Biochemist: Our target is the YhcH/YjgK/YiaL family protein from Flavobacteriaceae bacterium, and the binder is a 75-residue minibinder.

Target sequence: MIIDTLENSDLYVTLHPNFKKAFDYLKNTNFAILPSGRQEIEGDVIFAMVNKYDTNTPDVVQLEAHKKYIDVQYVYSGSETLGFLPLTKQTPSQAYDTENDFQLFEEKYDELTFKKGMFSILYPNDIHAPGLIDKTSEAVLKIVVKVLI

Starting binder: MDENHKLLLKLFETVPEGTTLSELADKFIAKYPDEFEEMKRAYGASSDEKALSYVMYGNPQLFRQYPYLKRKREQ

Predicted starting complex, target first:
Amino acid sequence: MIIDTLENSDLYVTLHPNFKKAFDYLKNTNFAILPSGRQEIEGDVIFAMVNKYDTNTPDVVQLEAHKKYIDVQYVYSGSETLGFLPLTKQTPSQAYDTENDFQLFEEKYDELTFKKGMFSILYPNDIHAPGLIDKTSEAVLKIVVKVLI
Amino acid sequence: MDENHKLLLKLFETVPEGTTLSELADKFIAKYPDEFEEMKRAYGASSDEKALSYVMYGNPQLFRQYPYLKRKREQ
Repeated sequence: MIIDTLENSDLYVTLHPNFKKAFDYLKNTNFAILPSGRQEIEGDVIFAMVNKYDTNTPDVVQLEAHKKYIDVQYVYSGSETLGFLPLTKQTPSQAYDTENDFQLFEEKYDELTFKKGMFSILYPNDIHAPGLIDKTSEAVLKIVVKVLI
Repeated sequence: MDENHKLLLKLFETVPEGTTLSELADKFIAKYPDEFEEMKRAYGASSDEKALSYVMYGNPQLFRQYPYLKRKREQ
């Protein structure tokens, strides 16, 4: 798992052939005027999802992991708690869904605050729960760049 | 909250536990056909089920609420 601010993204561009494209997209796009939904970058190889939601922490937190895509998650506005846990030998609470590229876990996890201008890079071994409450429930505008493995 | 998310939450109140994504898509289309087409276009989905999966898994509130809203807790 990588967590940093967008200003520092150049440190990570060599880690995948499409990371430079992902970060250039995040730096050069005015998300304030975009609708929720999919934004084209390069077909299914790399694309973005513009997500608008209020933070929420349920009584039972389900964590997720992906196998087909790497997530570059960027907080444009608002603040959320990100739950995280390295995938080692845990048994999924819900088996991998090949159509939707996820599996679920119910495990103890660590937390950190994910604020405006921060991004994470979440690999297949990065079990995570985004969108949890930081201090109080608030609106978040988040971009998820999906980068094909 | 996005309008598509609000419509999905309303549908969650009316569907039984264990409703599949395909069944939820059929119910959404039956009740909100124009809104569903707009959603499918906005998310670039190739199928009705894929459109719902993009909306649901791209929103942590919907993703986590869907299982809870449909399951009754045993006491």

Every structure and every binding effect here is computed; none of it has been measured in an experiment. Step 1 combines two binder mutations, G58->D in helix 4 and F63->K in helix 5. What do the old residues touch?

Structural biologist: That can't be said, because the model doesn't settle on how the starting design sits on the target. With both mutations, predicted affinity is essentially unchanged, and the placement remains uncertain. Both add charge, but without a trusted interface there is no contact to explain the result. The baseline stays as it was.

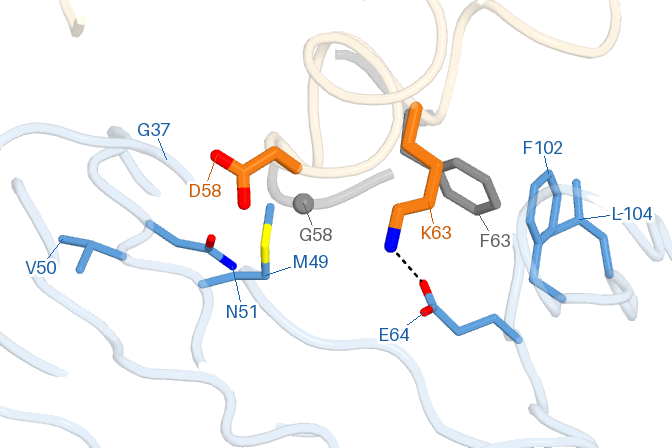
Close-up of F63->K and G58->D, with the old side chains in gray, the new ones in orange and target residues including M49, E64, F102 and L104 in blue. Each close-up shows one of several predicted models, with close polar atoms joined by dashes; the description keeps to bonds found in a majority of the models.

Biochemist: Step 2 pairs M1->L, at the start of the chain, with A42->F in helix 3. What happens when a small alanine becomes a large aromatic?

Structural biologist: The old contacts are again unknown. Predicted affinity decreases, and the variant has no trustworthy placement either. Phenylalanine's extra bulk at 42 may be hard to accommodate, but M1->L came with it, so the blame can't be assigned. Neither mutation is kept.

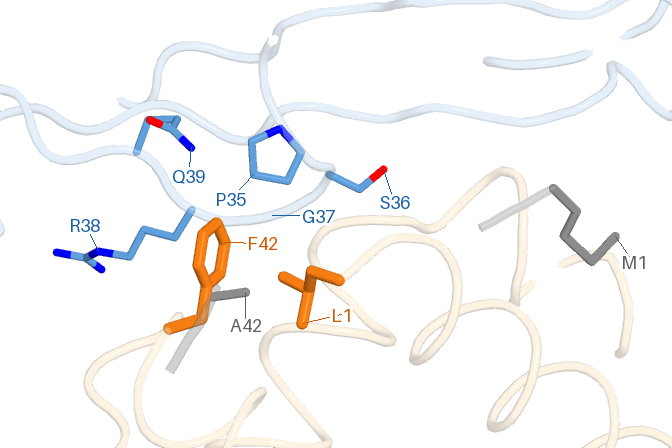
Close-up of A42->F and M1->L, with target residues P35, S36, G37, R38 and Q39.

Biochemist: In step 3, Y43->D swaps an aromatic for an acid in helix 3, and Q61->I puts a greasy side chain in helix 5. Does either one find a partner?

Structural biologist: The baseline still offers no reliable contacts for Y43 or Q61. Predicted affinity stays level. In the variant's model, D43 hydrogen-bonds to the backbone of target R38, and I61 packs against target Y53. Those contacts look reasonable, yet they bring no predicted gain, and the baseline is retained.

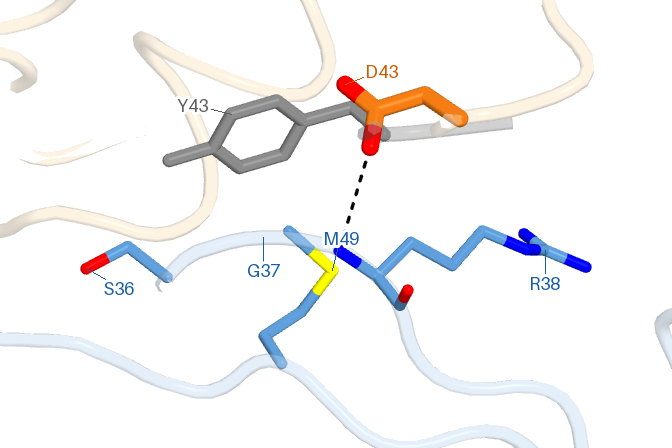
Close-up of Y43->D, with target residues S36, G37, R38 and M49.

Biochemist: Step 4 makes S46->P in the loop between helices 3 and 4, and G58->S near the end of helix 4. Both old residues still lack a dependable position on the target. What changes?

Structural biologist: Predicted affinity increases by a large margin, and the design now has a confident placement. The new side chains do little directly: P46 has no lasting contact with the target, and S58 only grazes target N51 and Y53. Proline restricts a loop's backbone, which may help the binder hold its shape, but the pair was never separated. Both mutations join the baseline.

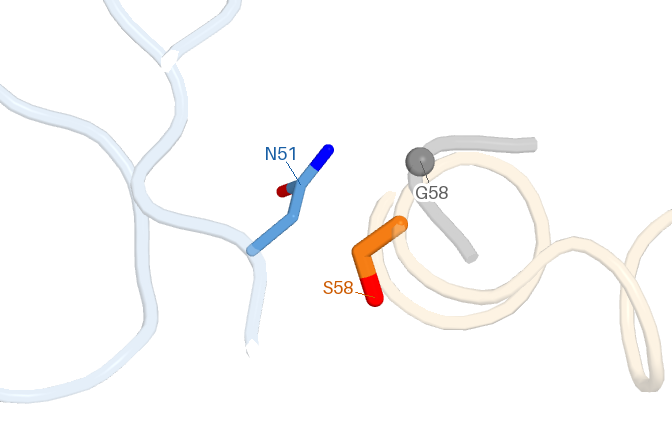
Close-up of G58->S, with target residue N51.

Biochemist: With an interface to read, step 5 tries K50->I in helix 4 and R64->K in helix 5. K50 hydrogen-bonds to the backbone of target E99, and R64 packs against target P58. Can they be replaced?

Structural biologist: Not together: predicted affinity decreases sharply, and the confident placement is lost. Isoleucine's side chain cannot form K50's hydrogen bond, which probably contributes. The share due to R64->K is unknown. The baseline doesn't move.

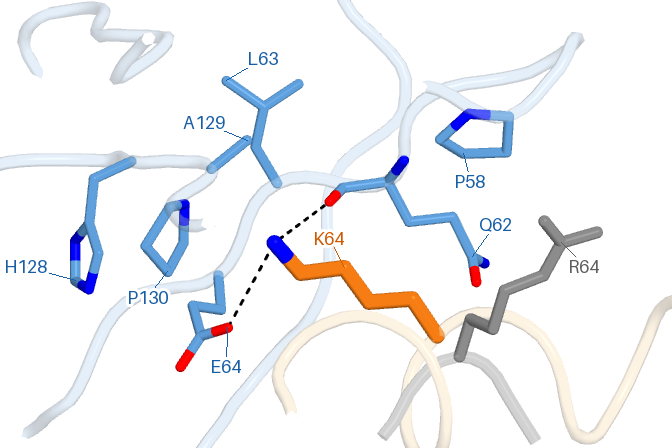
Close-up of R64->K, with target residues including P58, Q62, E64 and P130.

Biochemist: Step 6 trades aromatics for aromatics: Y43->W and F63->Y. At present Y43 packs on target G37 and M49, while F63 lies against target E64, F102 and L104.

Structural biologist: Predicted affinity decreases. W43 keeps its old neighbors and adds target S36. Y63 gains a hydrogen bond to target E64 but loses F102 and L104, perhaps because its added hydroxyl suits that greasy patch less well. Nearby, Y57 moves from target H66 to F102, and Y66 loses F102. New hydrogen bonds from D2 to target S36 and from H5 to the backbone of K52 don't make up the difference. Both mutations are dropped.

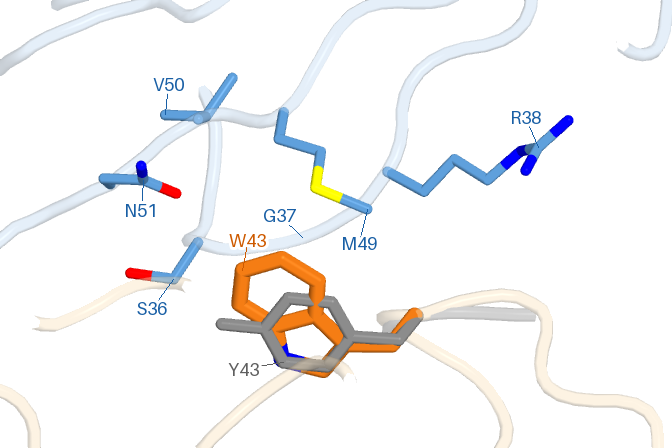
Close-up of Y43->W, with target residues S36, G37, R38, M49, V50 and N51.

Biochemist: Step 7 has three parts: S58->Q in helix 4, P60->A at the start of helix 5, and K70->R in the loop near the end of the chain. S58 grazes target N51 and Y53, P60 packs on target Y53, and K70 has no lasting contact.

Structural biologist: Predicted affinity decreases steeply, and the model no longer places the binder with confidence. Alanine is smaller than proline and offers less surface to Y53, a plausible part of the loss. Still, three mutations arrived together, so none can be singled out. All three are discarded.

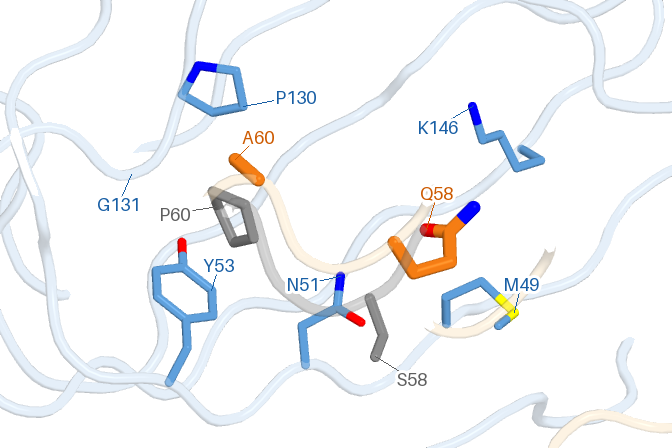
Close-up of S58->Q and P60->A, with target residues including N51, Y53, G131 and K146.

Biochemist: Step 8 changes neighbors in helix 5, F63->Q and R64->F. That removes an aromatic from target E64, F102 and L104, and puts one where R64 packs on target P58. Is that a fair exchange?

Structural biologist: The model says no: predicted affinity decreases by a large amount. Q63 merely brushes E64, while F64 packs on P58 and Q62. Y57 picks up F102, but M1's backbone loses its hydrogen bond to target D54. A likely factor is that polar glutamine is a poor substitute for phenylalanine beside F102 and L104. The baseline holds.

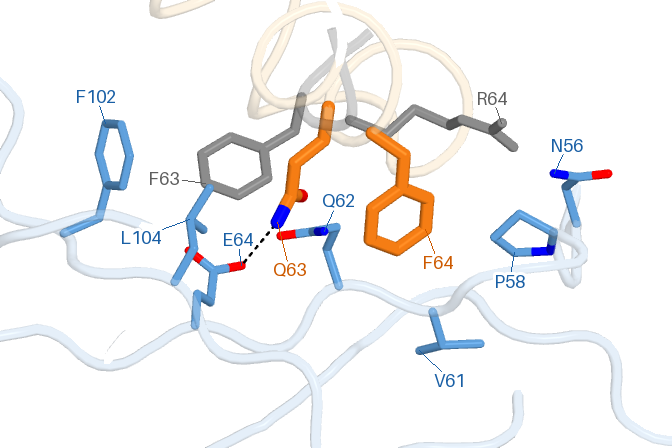
Close-up of R64->F and F63->Q, with target residues including P58, Q62, E64, F102 and L104.

Biochemist: Step 9 is gentler on helix 4: K50->R and Y57->H. K50 holds the backbone of target E99, and Y57 hydrogen-bonds to target H66 while packing on H66 and K146.

Structural biologist: Predicted affinity is about the same. R50 has only light contact with E99 and N100, H57 packs on F102 instead of its former partners, and M1's backbone again loses D54. Arginine keeps lysine's positive charge near acidic E99, which may be why the change is tolerated. With no gain, neither mutation is carried forward.

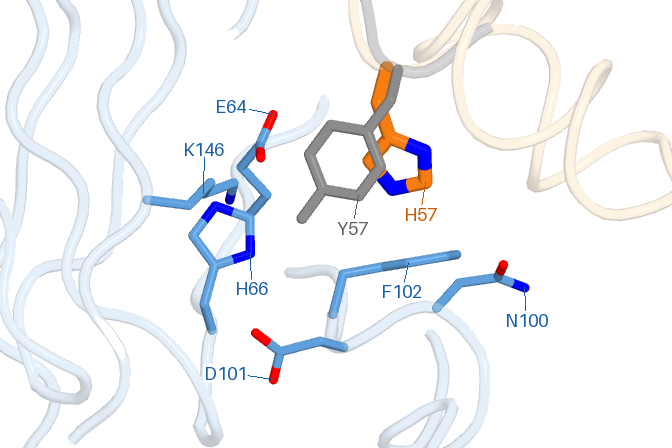
Close-up of Y57->H, with target residues including H66, N100, F102 and K146.

Biochemist: Step 10 joins L7->K in helix 1 with G44->Q in the loop after helix 3. Neither old residue has a lasting contact with the target. Does a longer side chain at 44 find something?

Structural biologist: Predicted affinity increases. Q44 packs on target R38 and hydrogen-bonds to both its side chain and its backbone. K7 still touches nothing steadily, and M1's backbone hydrogen bond to D54 is absent. Glutamine's polar side chain offers bonds that glycine's cannot, which may help, but L7->K could also contribute. Both mutations enter the baseline.

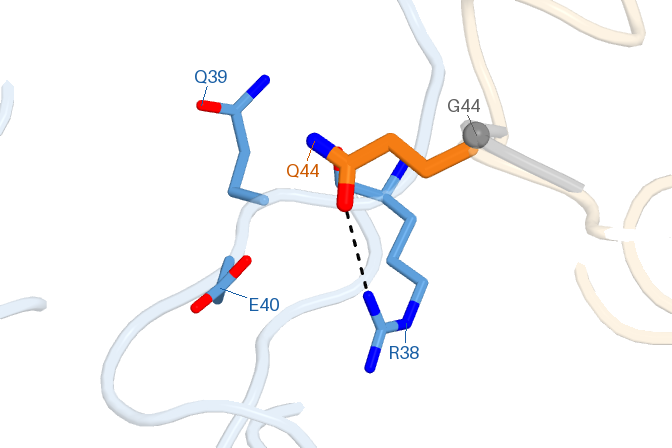
Close-up of G44->Q, with target residues R38, Q39 and E40.

Biochemist: Step 11 puts glycine back with Q44->G, and adds F63->K. The mutations give up Q44's contacts with target R38 and F63's packing on target E64, F102 and L104. How much does that cost?

Structural biologist: Almost nothing: predicted affinity is roughly level. G44 has no steady contact. K63 packs on E64 and forms a salt bridge with it, and that attraction between opposite charges may offset some of the lost greasy contact. K50 now packs on E99 but no longer hydrogen-bonds to N100. The baseline keeps Q44 and F63.

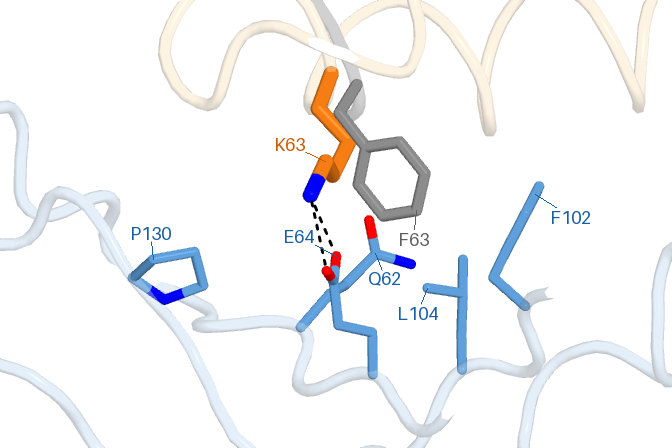
Close-up of F63->K, with target residues including Q62, E64, F102 and L104.

Biochemist: Step 12 brings in bulk near target R38, with A42->I and Q44->Y, plus D2->W at the other end of the chain. A42 shares a backbone-to-backbone hydrogen bond with R38, Q44 bonds to and packs on R38, and D2 lightly touches target K52.

Structural biologist: Predicted affinity decreases markedly, and the confident placement disappears, so there are no new contacts to read. Isoleucine is bulkier than alanine and may crowd the close approach to R38, in keeping with step 2, where phenylalanine at 42 was also part of a decline. The three mutations remain untangled, and none is kept.

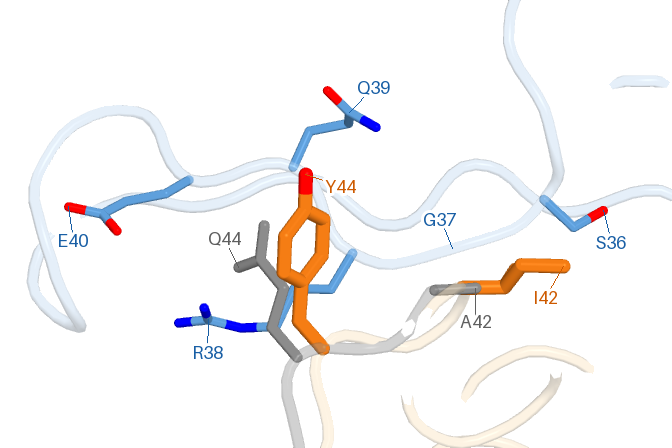
Close-up of Q44->Y and A42->I, with the variant laid onto the earlier design's pose and target residues S36, G37, R38, Q39 and E40.

Biochemist: In step 13, D2->K reverses a charge, S53->G strips a side chain from helix 4, and N59->S shortens a loop residue. D2 brushes target K52, S53 hydrogen-bonds to target N100, and N59 lightly meets K52 and Y53.

Structural biologist: Predicted affinity decreases, even though K2 forms a salt bridge with target D54 and packs on Y53. G53 has no lasting contact, and S59 just grazes Y53. Y54 gains target M49, while Q44 loses one hydrogen bond to R38. Glycine has no side chain with which to replace serine's bond to N100, a possible cause among three changes. The baseline is unchanged.

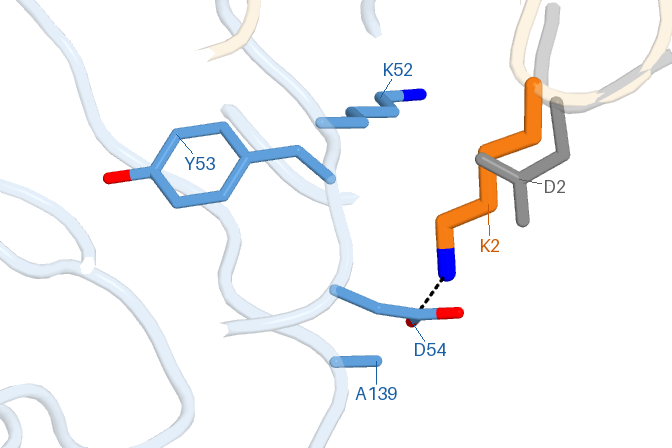
Close-up of D2->K, with target residues K52, Y53, D54 and A139.

Biochemist: Step 14 returns to position 50 with K50->L, alongside H5->F in helix 1. K50 now hydrogen-bonds to the backbone of target E99 and to N100. H5 only skims target K52.

Structural biologist: Predicted affinity decreases greatly. L50 has no steady contact, whereas F5 skims K52 just as H5 did. Q61 gains packing on Y53, and Q44 loses a hydrogen bond to R38. Leucine's side chain cannot hydrogen-bond, so the loss of K50's polar contacts is a reasonable suspect, and isoleucine fared badly here too. Both mutations are rejected.

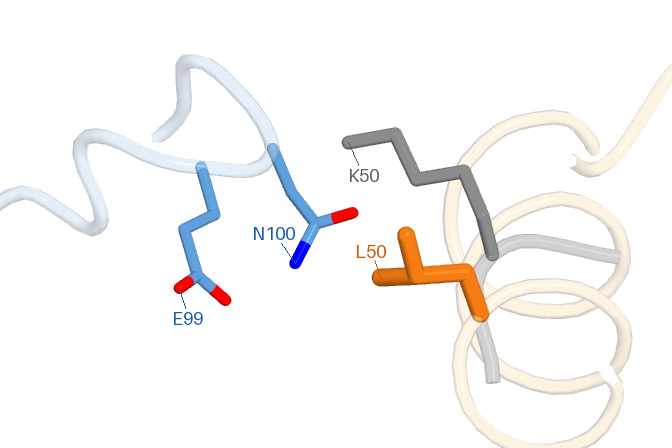
Close-up of K50->L, with target residues E99 and N100.

Biochemist: Step 15 revisits Y43->D, now with a confident interface, and adds R71->K in the loop at the chain's end. Y43 packs on target G37 and M49; R71 touches nothing steadily.

Structural biologist: Predicted affinity decreases heavily this time. D43 hydrogen-bonds to the backbone of R38 and packs on it, but G37 and M49 are lost. Y54 also moves onto R38, while A42 loses its backbone bond there and Q44 loses both its packing and its bond to the R38 backbone. A small, charged aspartate is a weak stand-in for an aromatic ring against M49, which probably matters. K71 makes no steady contact. The baseline stands.

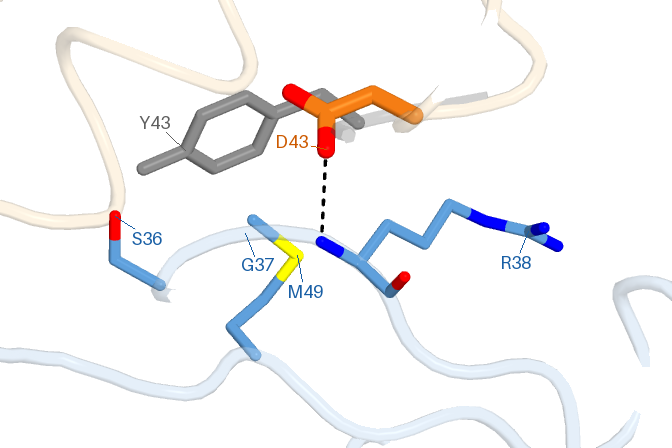
Close-up of Y43->D, with target residues S36, G37, R38 and M49.

Biochemist: Step 16 repeats F63->K, this time with K7->L, which restores the original leucine in helix 1. F63 still packs on target E64, F102 and L104, and K7 has no lasting contact.

Structural biologist: Predicted affinity decreases. K63 again packs on E64 and forms a salt bridge with it, while L7 touches nothing steadily. These contacts match those K63 made in step 11, so they don't explain why this pairing does worse. K7 may help in some way away from the interface, but that is only a guess. K7 and F63 stay.

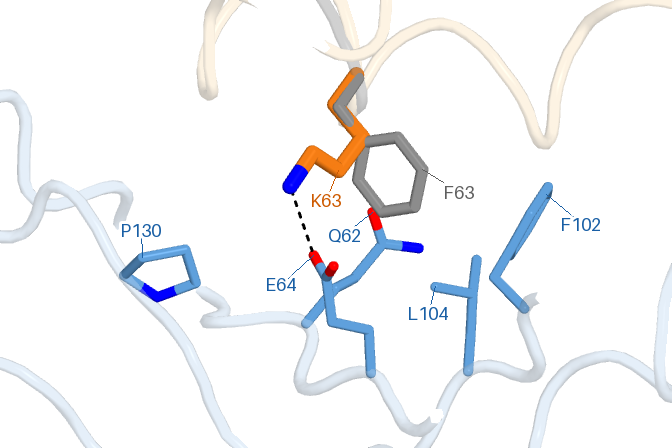
Close-up of F63->K, with target residues including Q62, E64, F102 and L104.

Biochemist: Step 17 makes three conservative changes: D2->E, F12->L in helix 1, and E17->D in the loop that follows. D2 brushes target K52, and the other two have no steady contact. Can changes this mild matter?

Structural biologist: Predicted affinity increases. E2 hydrogen-bonds to target S36, perhaps because glutamate is longer than aspartate. M1's backbone bonds to D54, and Y54 packs on M49. L12 and D17 remain without lasting contacts, though they could still contribute. All three mutations enter the baseline.

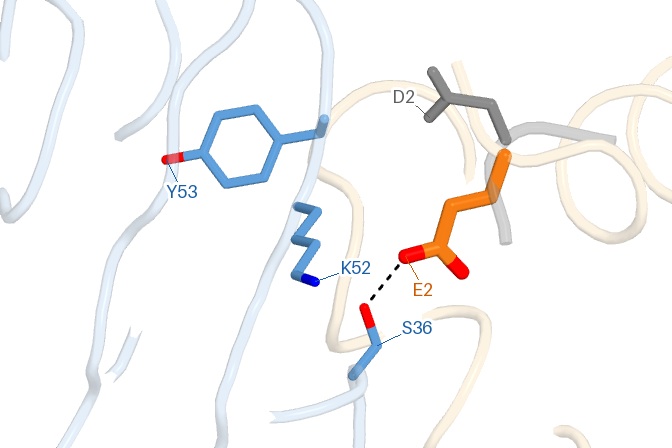
Close-up of D2->E, with target residues S36, K52 and Y53.

Biochemist: Step 18 tests part of that with E2->D, together with E74->Q near the end of the chain. E2 holds target S36; E74 has no steady contact.

Structural biologist: Predicted affinity barely moves. D2 loses the bond to S36, Y54 loses M49, and Q74 gains nothing steady. So the S36 bond may count for little, unless E74->Q compensates in a way the contacts don't show. The baseline keeps E2 and E74.

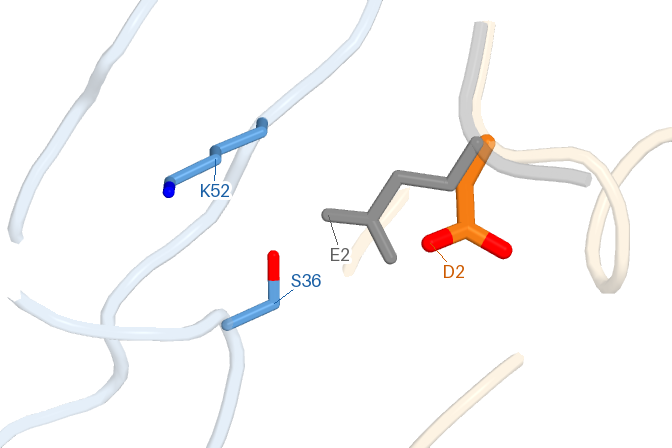
Close-up of E2->D, with target residues S36 and K52.

Biochemist: Step 19 combines Y43->Q with R64->N. Y43 packs on target G37 and M49. R64 packs on target P58 and hydrogen-bonds to the backbones of N56 and P130. Can shorter polar side chains do the same work?

Structural biologist: Predicted affinity decreases, and the binder shifts on the target. Q43 makes only light contact with G37, R38 and M49. N64 keeps P58 and the N56 backbone but loses P130, plausibly because asparagine is shorter. S58's backbone gains a bond to N51 and Q61 packs on D54, while M1 loses D54, Y54 loses M49 and Y57 loses its packing on H66. Neither mutation is adopted.

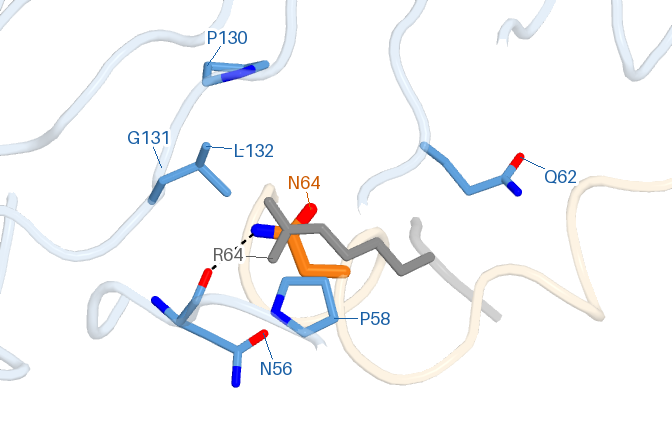
Close-up of R64->N, with target residues including N56, P58, Q62 and P130.

Biochemist: Which design comes out on top, then?

Structural biologist: The baseline from step 17, which carries D2->E, L7->K, F12->L, E17->D, G44->Q, S46->P and G58->S. Its predicted affinity is far above the starting design's, and its placement is confident.

Final binder: MEENHKKLLKLLETVPDGTTLSELADKFIAKYPDEFEEMKRAYQAPSDEKALSYVMYSNPQLFRQYPYLKRKREQ

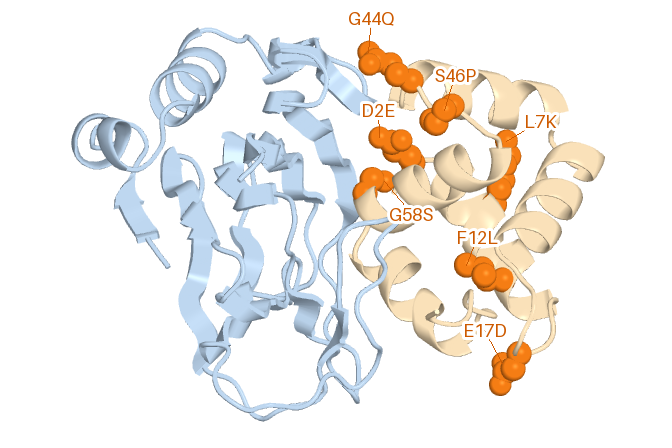
The whole final complex, with the target in pale blue, the binder in pale orange and the side chains that differ from the start as orange spheres.

Biochemist: So what does this target want from a binder?

Structural biologist: The predictions favor an aromatic at 43, against target G37 and M49. Tyrosine is the best seen; steps with aspartate or glutamine there lost predicted affinity once the interface was confident, and so did the one with tryptophan. At 63, phenylalanine suits E64, F102 and L104. Lysine can sometimes pass by pairing with E64, but tyrosine and glutamine appeared only in declines.

Position 50 wants a basic side chain near E99 and N100: arginine was tolerated, while both steps with greasy replacements fell sharply. At 64, arginine reaches P58 and the backbones of N56 and P130, and every step replacing it did worse. Keep 42 small beside R38, and keep proline at 60 against Y53. Serine at 53 can bond to N100.

Other positions are less certain. Glutamine at 44 contacts R38 well, yet glycine cost little in step 11. Position 2 accepts either acid, while 57 accepts tyrosine or histidine. Avoid bulk at 42, greasy side chains at 50 and the loss of the aromatic at 43. Most of these mutations were tried in combination, so each lesson is a lead to test singly.